A binder for this site on the damage-inducible protein DinB from Phycisphaerae has to deal with two kinds of chemistry at once. The largely helical surface mixes greasy methionine, valine and leucine side chains with histidines and other polar groups, which are costly to bury without a hydrogen-bond partner.

The target sequence is: MSQNDPDHQTDPHAVLLAHDRWANNQLYAACQALSQEQFTQPFPMGTGSLRNNLVHNLGAMRGWTDVLDETESRPRLEEGQHTLDDIIAMHDPIADDFQRAALRRPFDTIINRQRGDESYTFTVGGILAHVTTHSMHHRAQCLNMLRQLGIESLPRSSVMEWMLFADTQ

The starting design, an 81-residue minibinder, is: SFFDANVDPEDAGEGLAAVIYIAAYAIYKGPESYDQAIELVEEALEYIEENIEDSEYMTPEEFDFYREELEEALDFMEERR

Every structure and outcome here is a computational prediction, untested in the lab. Each trial mutates the best binder so far, called the parent.

## Trial 1: Position 21

The first mutation is Y to S at position 21, in helix 2. The starting design cannot be placed reliably on the target, so the tyrosine's contacts are unknown. The mutant underperforms in silico. Its placement is also uncertain, leaving the loss unexplained.

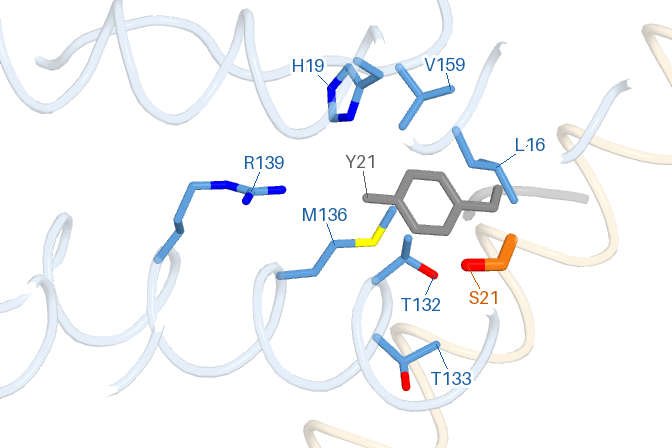
Y to S at position 21, with the old side chain in gray, the new in orange, and target residues including L16, H19 and M136 in blue. Each close-up shows one of several predicted models, with close polar atoms joined by dashes; some don't hold up in repeat predictions, and the text doesn't count them.

## Trial 2: Position 59

T to S at position 59 removes a methyl group from a loop residue with no known contacts. The change is predicted to be harmless but no help. No reliable placement emerges, and the parent stays.

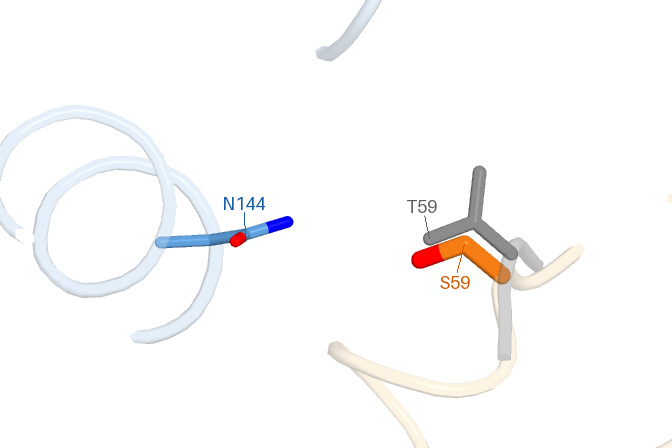
T to S at position 59, shown with target N144.

## Trial 3: Positions 72 and 73

Helix 4 takes E to H at position 72 and A to M at position 73, where contacts are likewise unknown. The pair far outperforms the parent in silico and is carried forward. The binder now has a defined placement, with both new residues against target M160. Added nonpolar contact probably helps, though either mutation could be responsible.

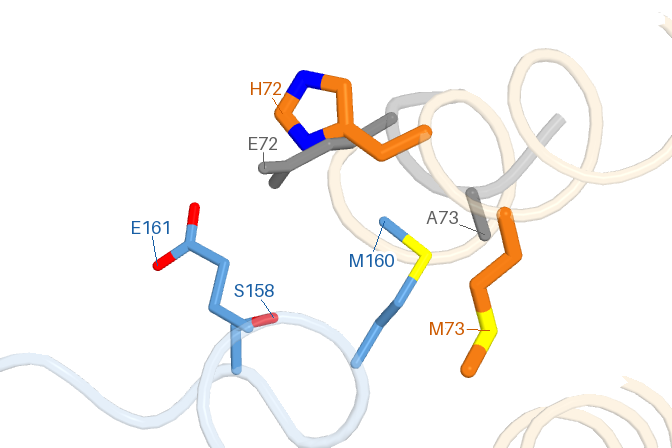
E to H at position 72 and A to M at position 73, with target S158, M160 and E161.

## Trial 4: Position 70

L to F at position 70 enlarges a helix 4 residue that has no consistent contact with the target. This is predicted to be very helpful, and the mutant becomes the parent.

The phenylalanine makes no consistent contact either, but the interface rearranges. Binder A24 gains target V159 and M160, and binder Y25 gains M163, while binder I27, Y28 and Y66 each lose a contact. The ring may act indirectly, by adjusting how the binder's helices pack.

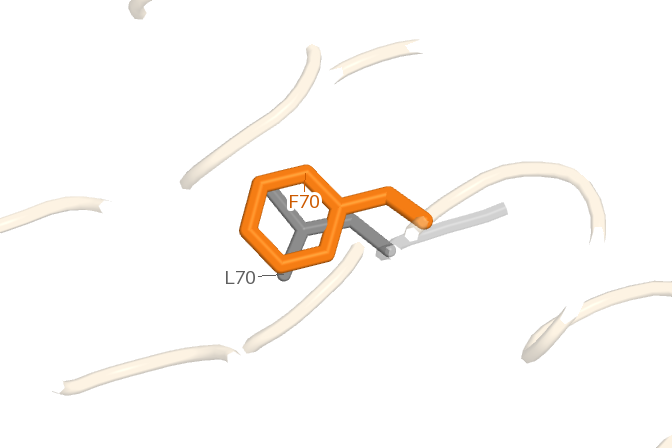
L to F at position 70, with no target residue near enough to draw.

## Trial 5: Positions 69 and 76

E to D at position 69 shortens a side chain that hydrogen-bonds to target S158. F to Y at position 76 adds a hydroxyl to a ring lying against target M160 and L164. Together they underperform badly in silico, and the placement becomes uncertain. The shorter acid may fall short of its partner, or the hydroxyl may suit its greasy surroundings poorly.

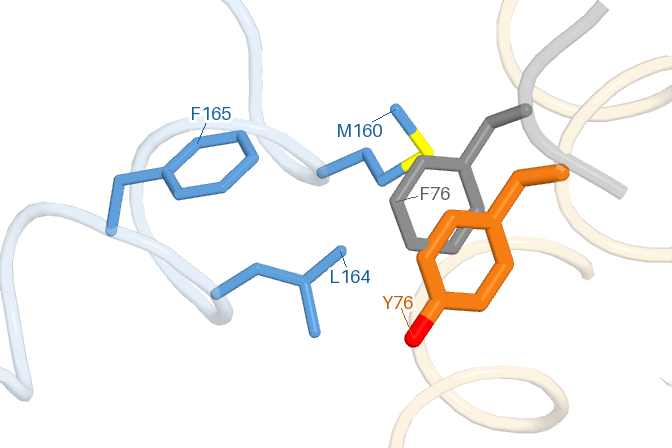
F to Y at position 76, with target M160, L164 and F165.

## Trial 6: Position 73

M to R at position 73 replaces a side chain resting on target M160. This single mutation is predicted to be very harmful, and the binder no longer docks convincingly. A charged group is probably a poor fit for this nonpolar patch.

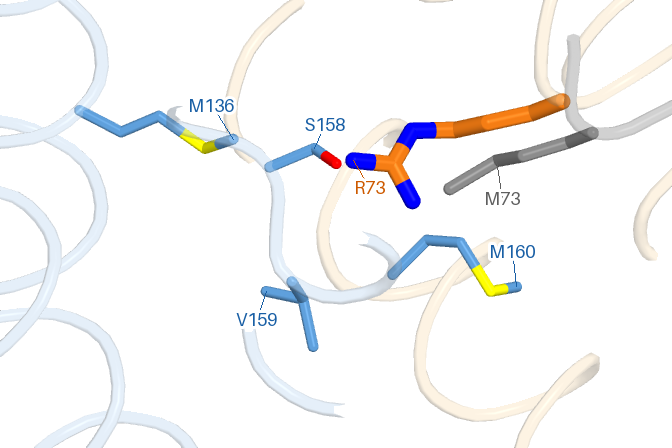
M to R at position 73, with target M136, S158, V159 and M160.

## Trial 7: Positions 62 and 72

This trial pairs E to L at position 62 with H to D at position 72. The glutamate touches target H137 and hydrogen-bonds to Q141, while the histidine touches target M160 and hydrogen-bonds to E161. The mutant underperforms by a wide margin in silico. Leucine contacts target A140 and Q141, but both hydrogen bonds vanish and the aspartate sits near target E161. Lost bonds and repulsion between acids may both contribute.

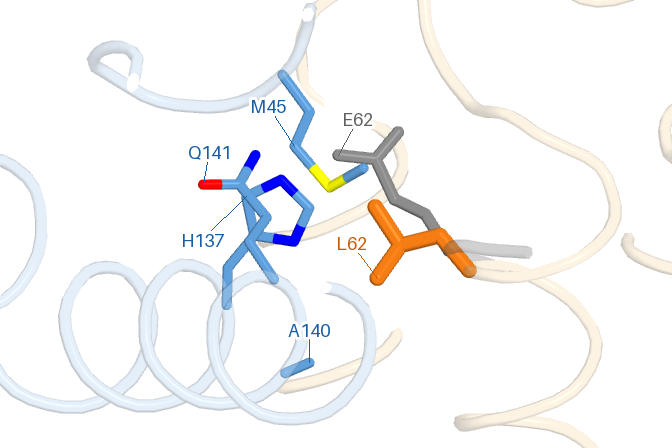
E to L at position 62, with target H137, A140 and Q141.

## Trial 8: Positions 28 and 76

Y to L at position 28 and F to L at position 76 remove two rings, the first touching target M163 and the second M160 and L164. The combination is predicted to be very harmful. Binder L28 keeps target M163 and adds V15, but binder L76 loses target L164, and binder E14 loses its hydrogen bond to target H130. Reduced coverage at position 76 is one possible cause.

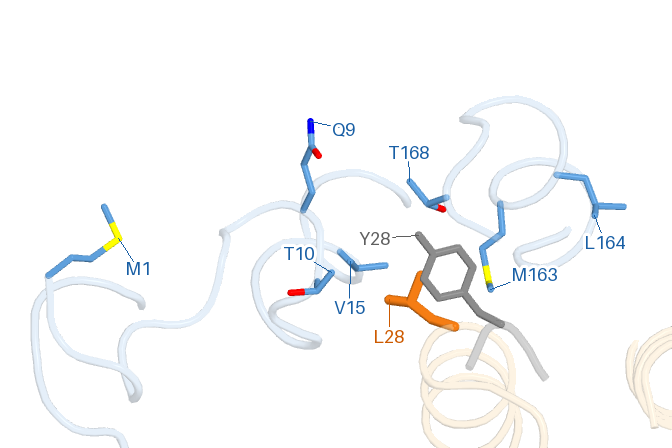
Y to L at position 28, with target residues including T10, V15 and M163.

## Trial 9: Positions 14 and 28

E to F at position 14 replaces a residue that hydrogen-bonds to target H130 and touches T133 and H134. Y to F at position 28 alters the ring on target M163. In silico, the pair underperforms heavily. Binder F14 meets target H134 and H137, and binder F28 adds target T10, D11 and P12. These gains may not repay the lost hydrogen bond and the packing lost at binder A24 and Y25.

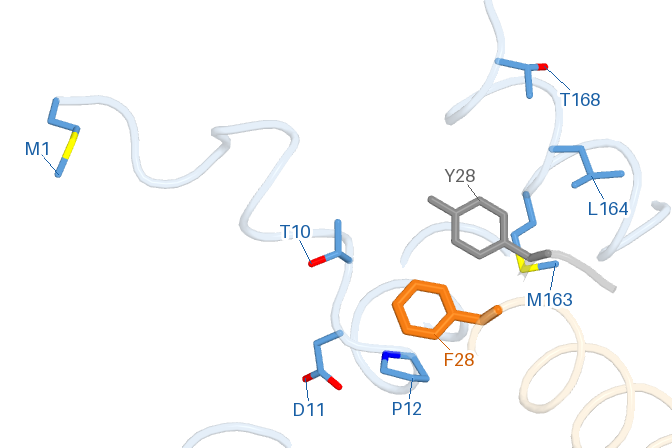
Y to F at position 28, with target T10, D11, P12 and M163.

## Trial 10: Positions 61 and 73

E to G at position 61 and M to A at position 73 trim side chains that touch target N144 and M160, respectively. The predicted harm is large, and no dependable placement remains. Alanine probably cannot fill the methionine's space, and glycine may also weaken helix 4.

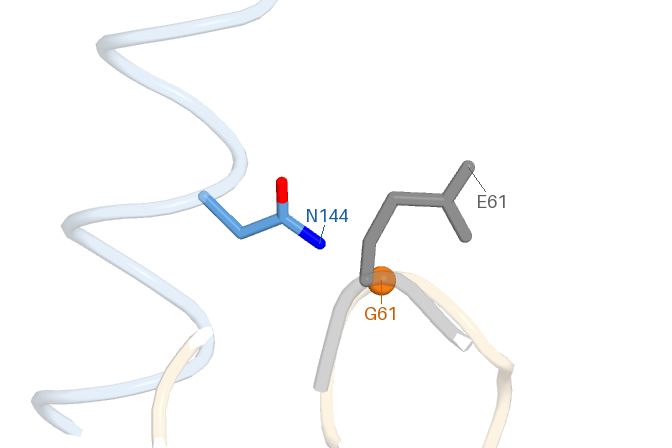
E to G at position 61, with target N144.

## Trial 11: Positions 14 and 25

E to D at position 14 shortens the hydrogen-bond partner of target H130, and Y to K at position 25 replaces a ring on target P12 and M163. The design underperforms severely in silico and cannot be positioned with confidence. Either the shorter reach or a charge beside nonpolar residues could explain it.

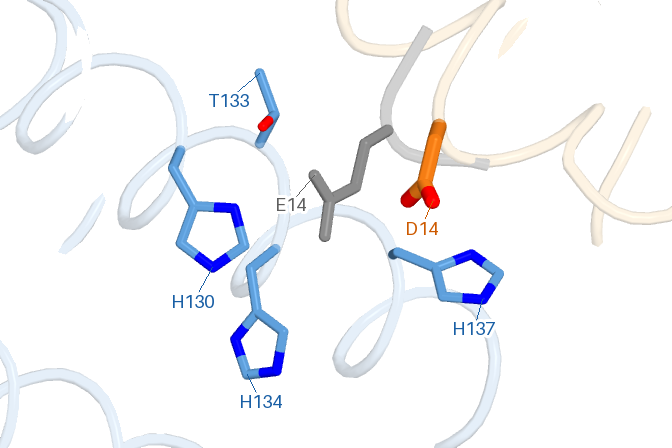
E to D at position 14, with target H130, T133, H134 and H137.

## Trial 12: Positions 13 and 28

G to W at position 13 comes with Y to L at position 28. The glycine only grazes target H137, and the tyrosine rests on target M163. This design outperforms the parent in silico and replaces it.

Tryptophan covers target T133, H134 and H137, while leucine contacts target V15 and M163. Binder E69 also gains a hydrogen bond to the backbone of target M160. The broad ring plausibly suits the flat histidines, but its effect is not isolated. The same leucine appears in the losing pair of trial 8, a reminder that a paired result says little about either member.

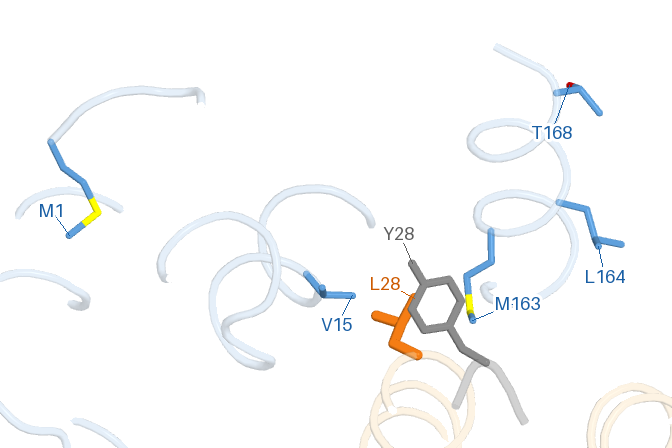
Y to L at position 28, with target residues including V15, M163 and L164.

## Trial 13: Positions 28 and 73

L to Y at position 28 restores the original residue where leucine touches target V15 and M163. M to L at position 73 changes the side chain on target V159 and M160. These mutations are predicted to be strongly harmful. Tyrosine only brushes target T10 and M163, and the new leucine keeps M160 but misses V159. Packing seems to loosen at both sites.

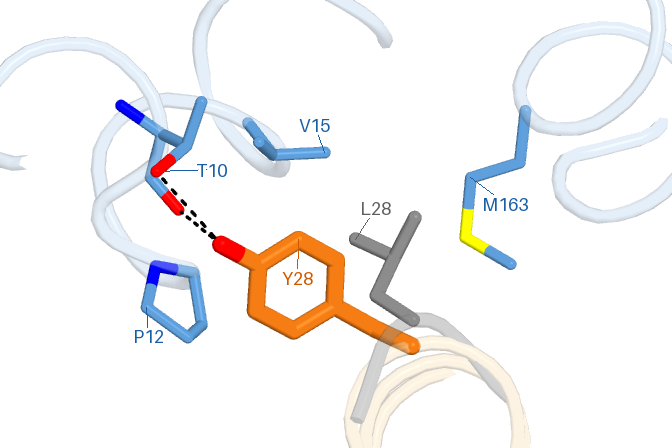
L to Y at position 28, with target T10, P12, V15 and M163.

## Trial 14: Positions 66 and 76

Y to Q at position 66 removes a ring that touches and hydrogen-bonds to target H137, and F to I at position 76 removes one on target M160. The result greatly underperforms in silico. Isoleucine still reaches M160, but glutamine finds no lasting partner and binder W13 shifts its contacts. Losing the tyrosine's hold on H137 is a likely contributor.

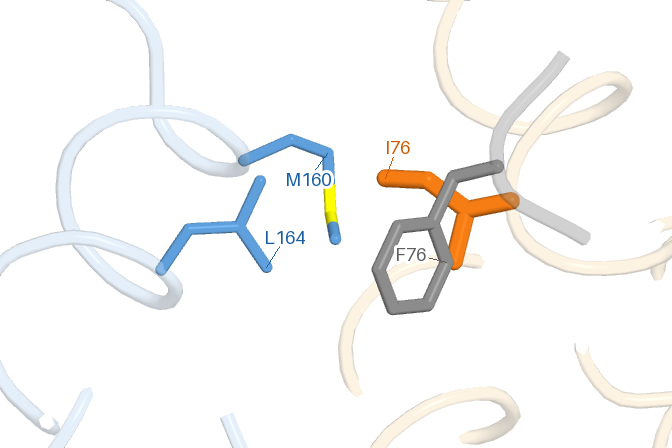
F to I at position 76, with target M160 and L164.

## Trial 15: Positions 13 and 73

W to S at position 13 shrinks the residue covering target T133, H134 and H137, while M to A at position 73 shrinks the one on V159 and M160. The pair is predicted to do substantial harm. Serine hydrogen-bonds to target H137 and alanine still touches M160, but the binder shifts and loses its hydrogen bonds to target H19 and H130. The larger side chains probably help hold it in register.

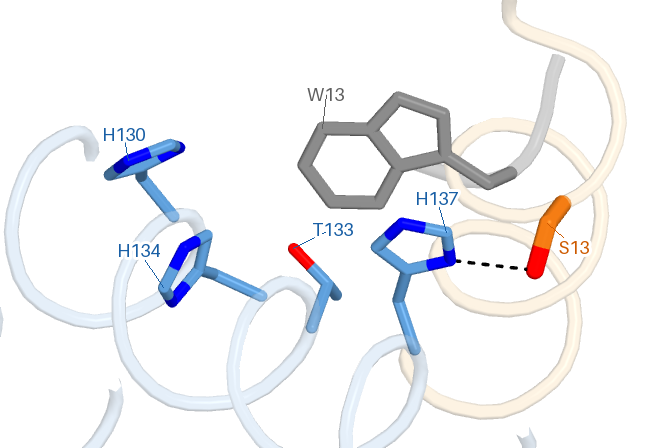
W to S at position 13, with target H130, T133, H134 and H137.

## Trial 16: Positions 17 and 24

A to H at position 17 and A to Y at position 24 enlarge residues touching target T133 and M163, respectively. The mutant underperforms sharply in silico, with no trustworthy placement. Helix 2 may lie too close to the target to fit a ring at one or both positions.

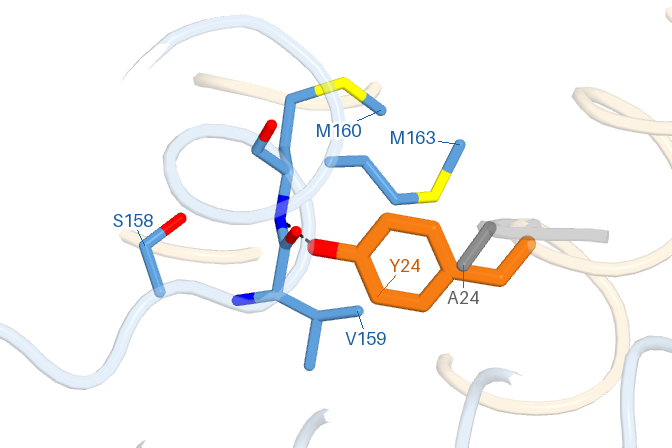
A to Y at position 24, with target S158, V159, M160 and M163.

## Trial 17: Positions 13 and 62

W to Y at position 13 changes the ring on target T133, H134 and H137. E to Q at position 62 neutralizes the acid that touches target H137 and hydrogen-bonds to Q141. Together they are predicted to be very harmful. Tyrosine misses H134, glutamine only skims its neighbors, and binder E61 and Y66 lose their contacts with target N144 and H137. Both ring size and charge may matter here.

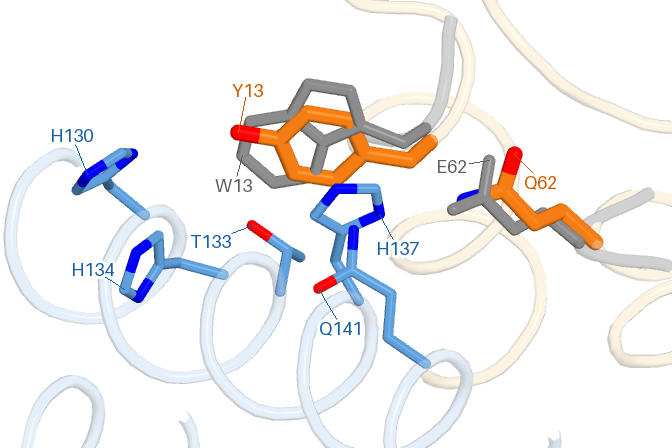
W to Y at position 13 and E to Q at position 62, with target T133, H134, H137 and Q141.

## What the target wants

The best design comes from trial 12 and far outperforms the start in silico, with a confidently predicted interface. It carries the new residues W13, L28, F70, H72 and M73.

Its sequence is: SFFDANVDPEDAWEGLAAVIYIAAYAILKGPESYDQAIELVEEALEYIEENIEDSEYMTPEEFDFYREEFEHMLDFMEERR

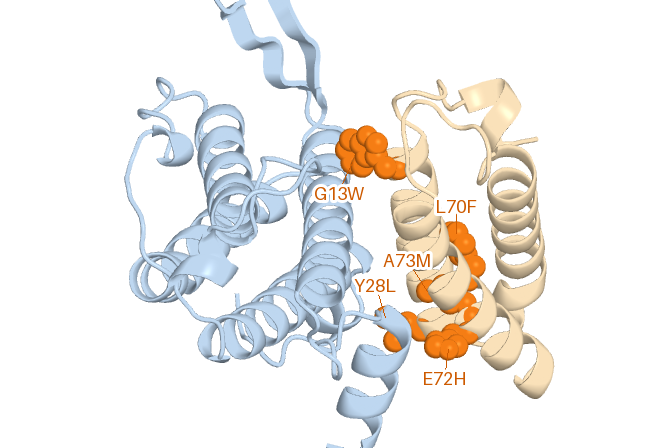
The final complex, with the target in pale blue, the binder in pale orange and side chains that differ from the start as orange spheres.

The predictions favor nonpolar cover for the target's methionines, supplied by helices 2 and 4. Binder I27, H72, M73 and F76 surround target M160, binder A24, I27 and L28 meet target M163, and binder I20, Y21 and F65 cover target M136. They also favor a broad ring at position 13 against the target's histidines, and phenylalanine at position 70 as apparent indirect support.

For the target's polar groups, the modelled partners are long acids and tyrosines. Binder E14, E62 and E69 hydrogen-bond to target H130, Q141 and S158, respectively, and binder Y21 and Y66 to target H19 and H137.

The clearest things to avoid are arginine at position 73 and serine at 21, each predicted to be harmful alone. Paired mutations argue more tentatively against bulk at 17 and 24, an acid at 72 near target E161, shortening the hydrogen-bonding glutamates, and replacing binder W13, Y66, M73 or F76.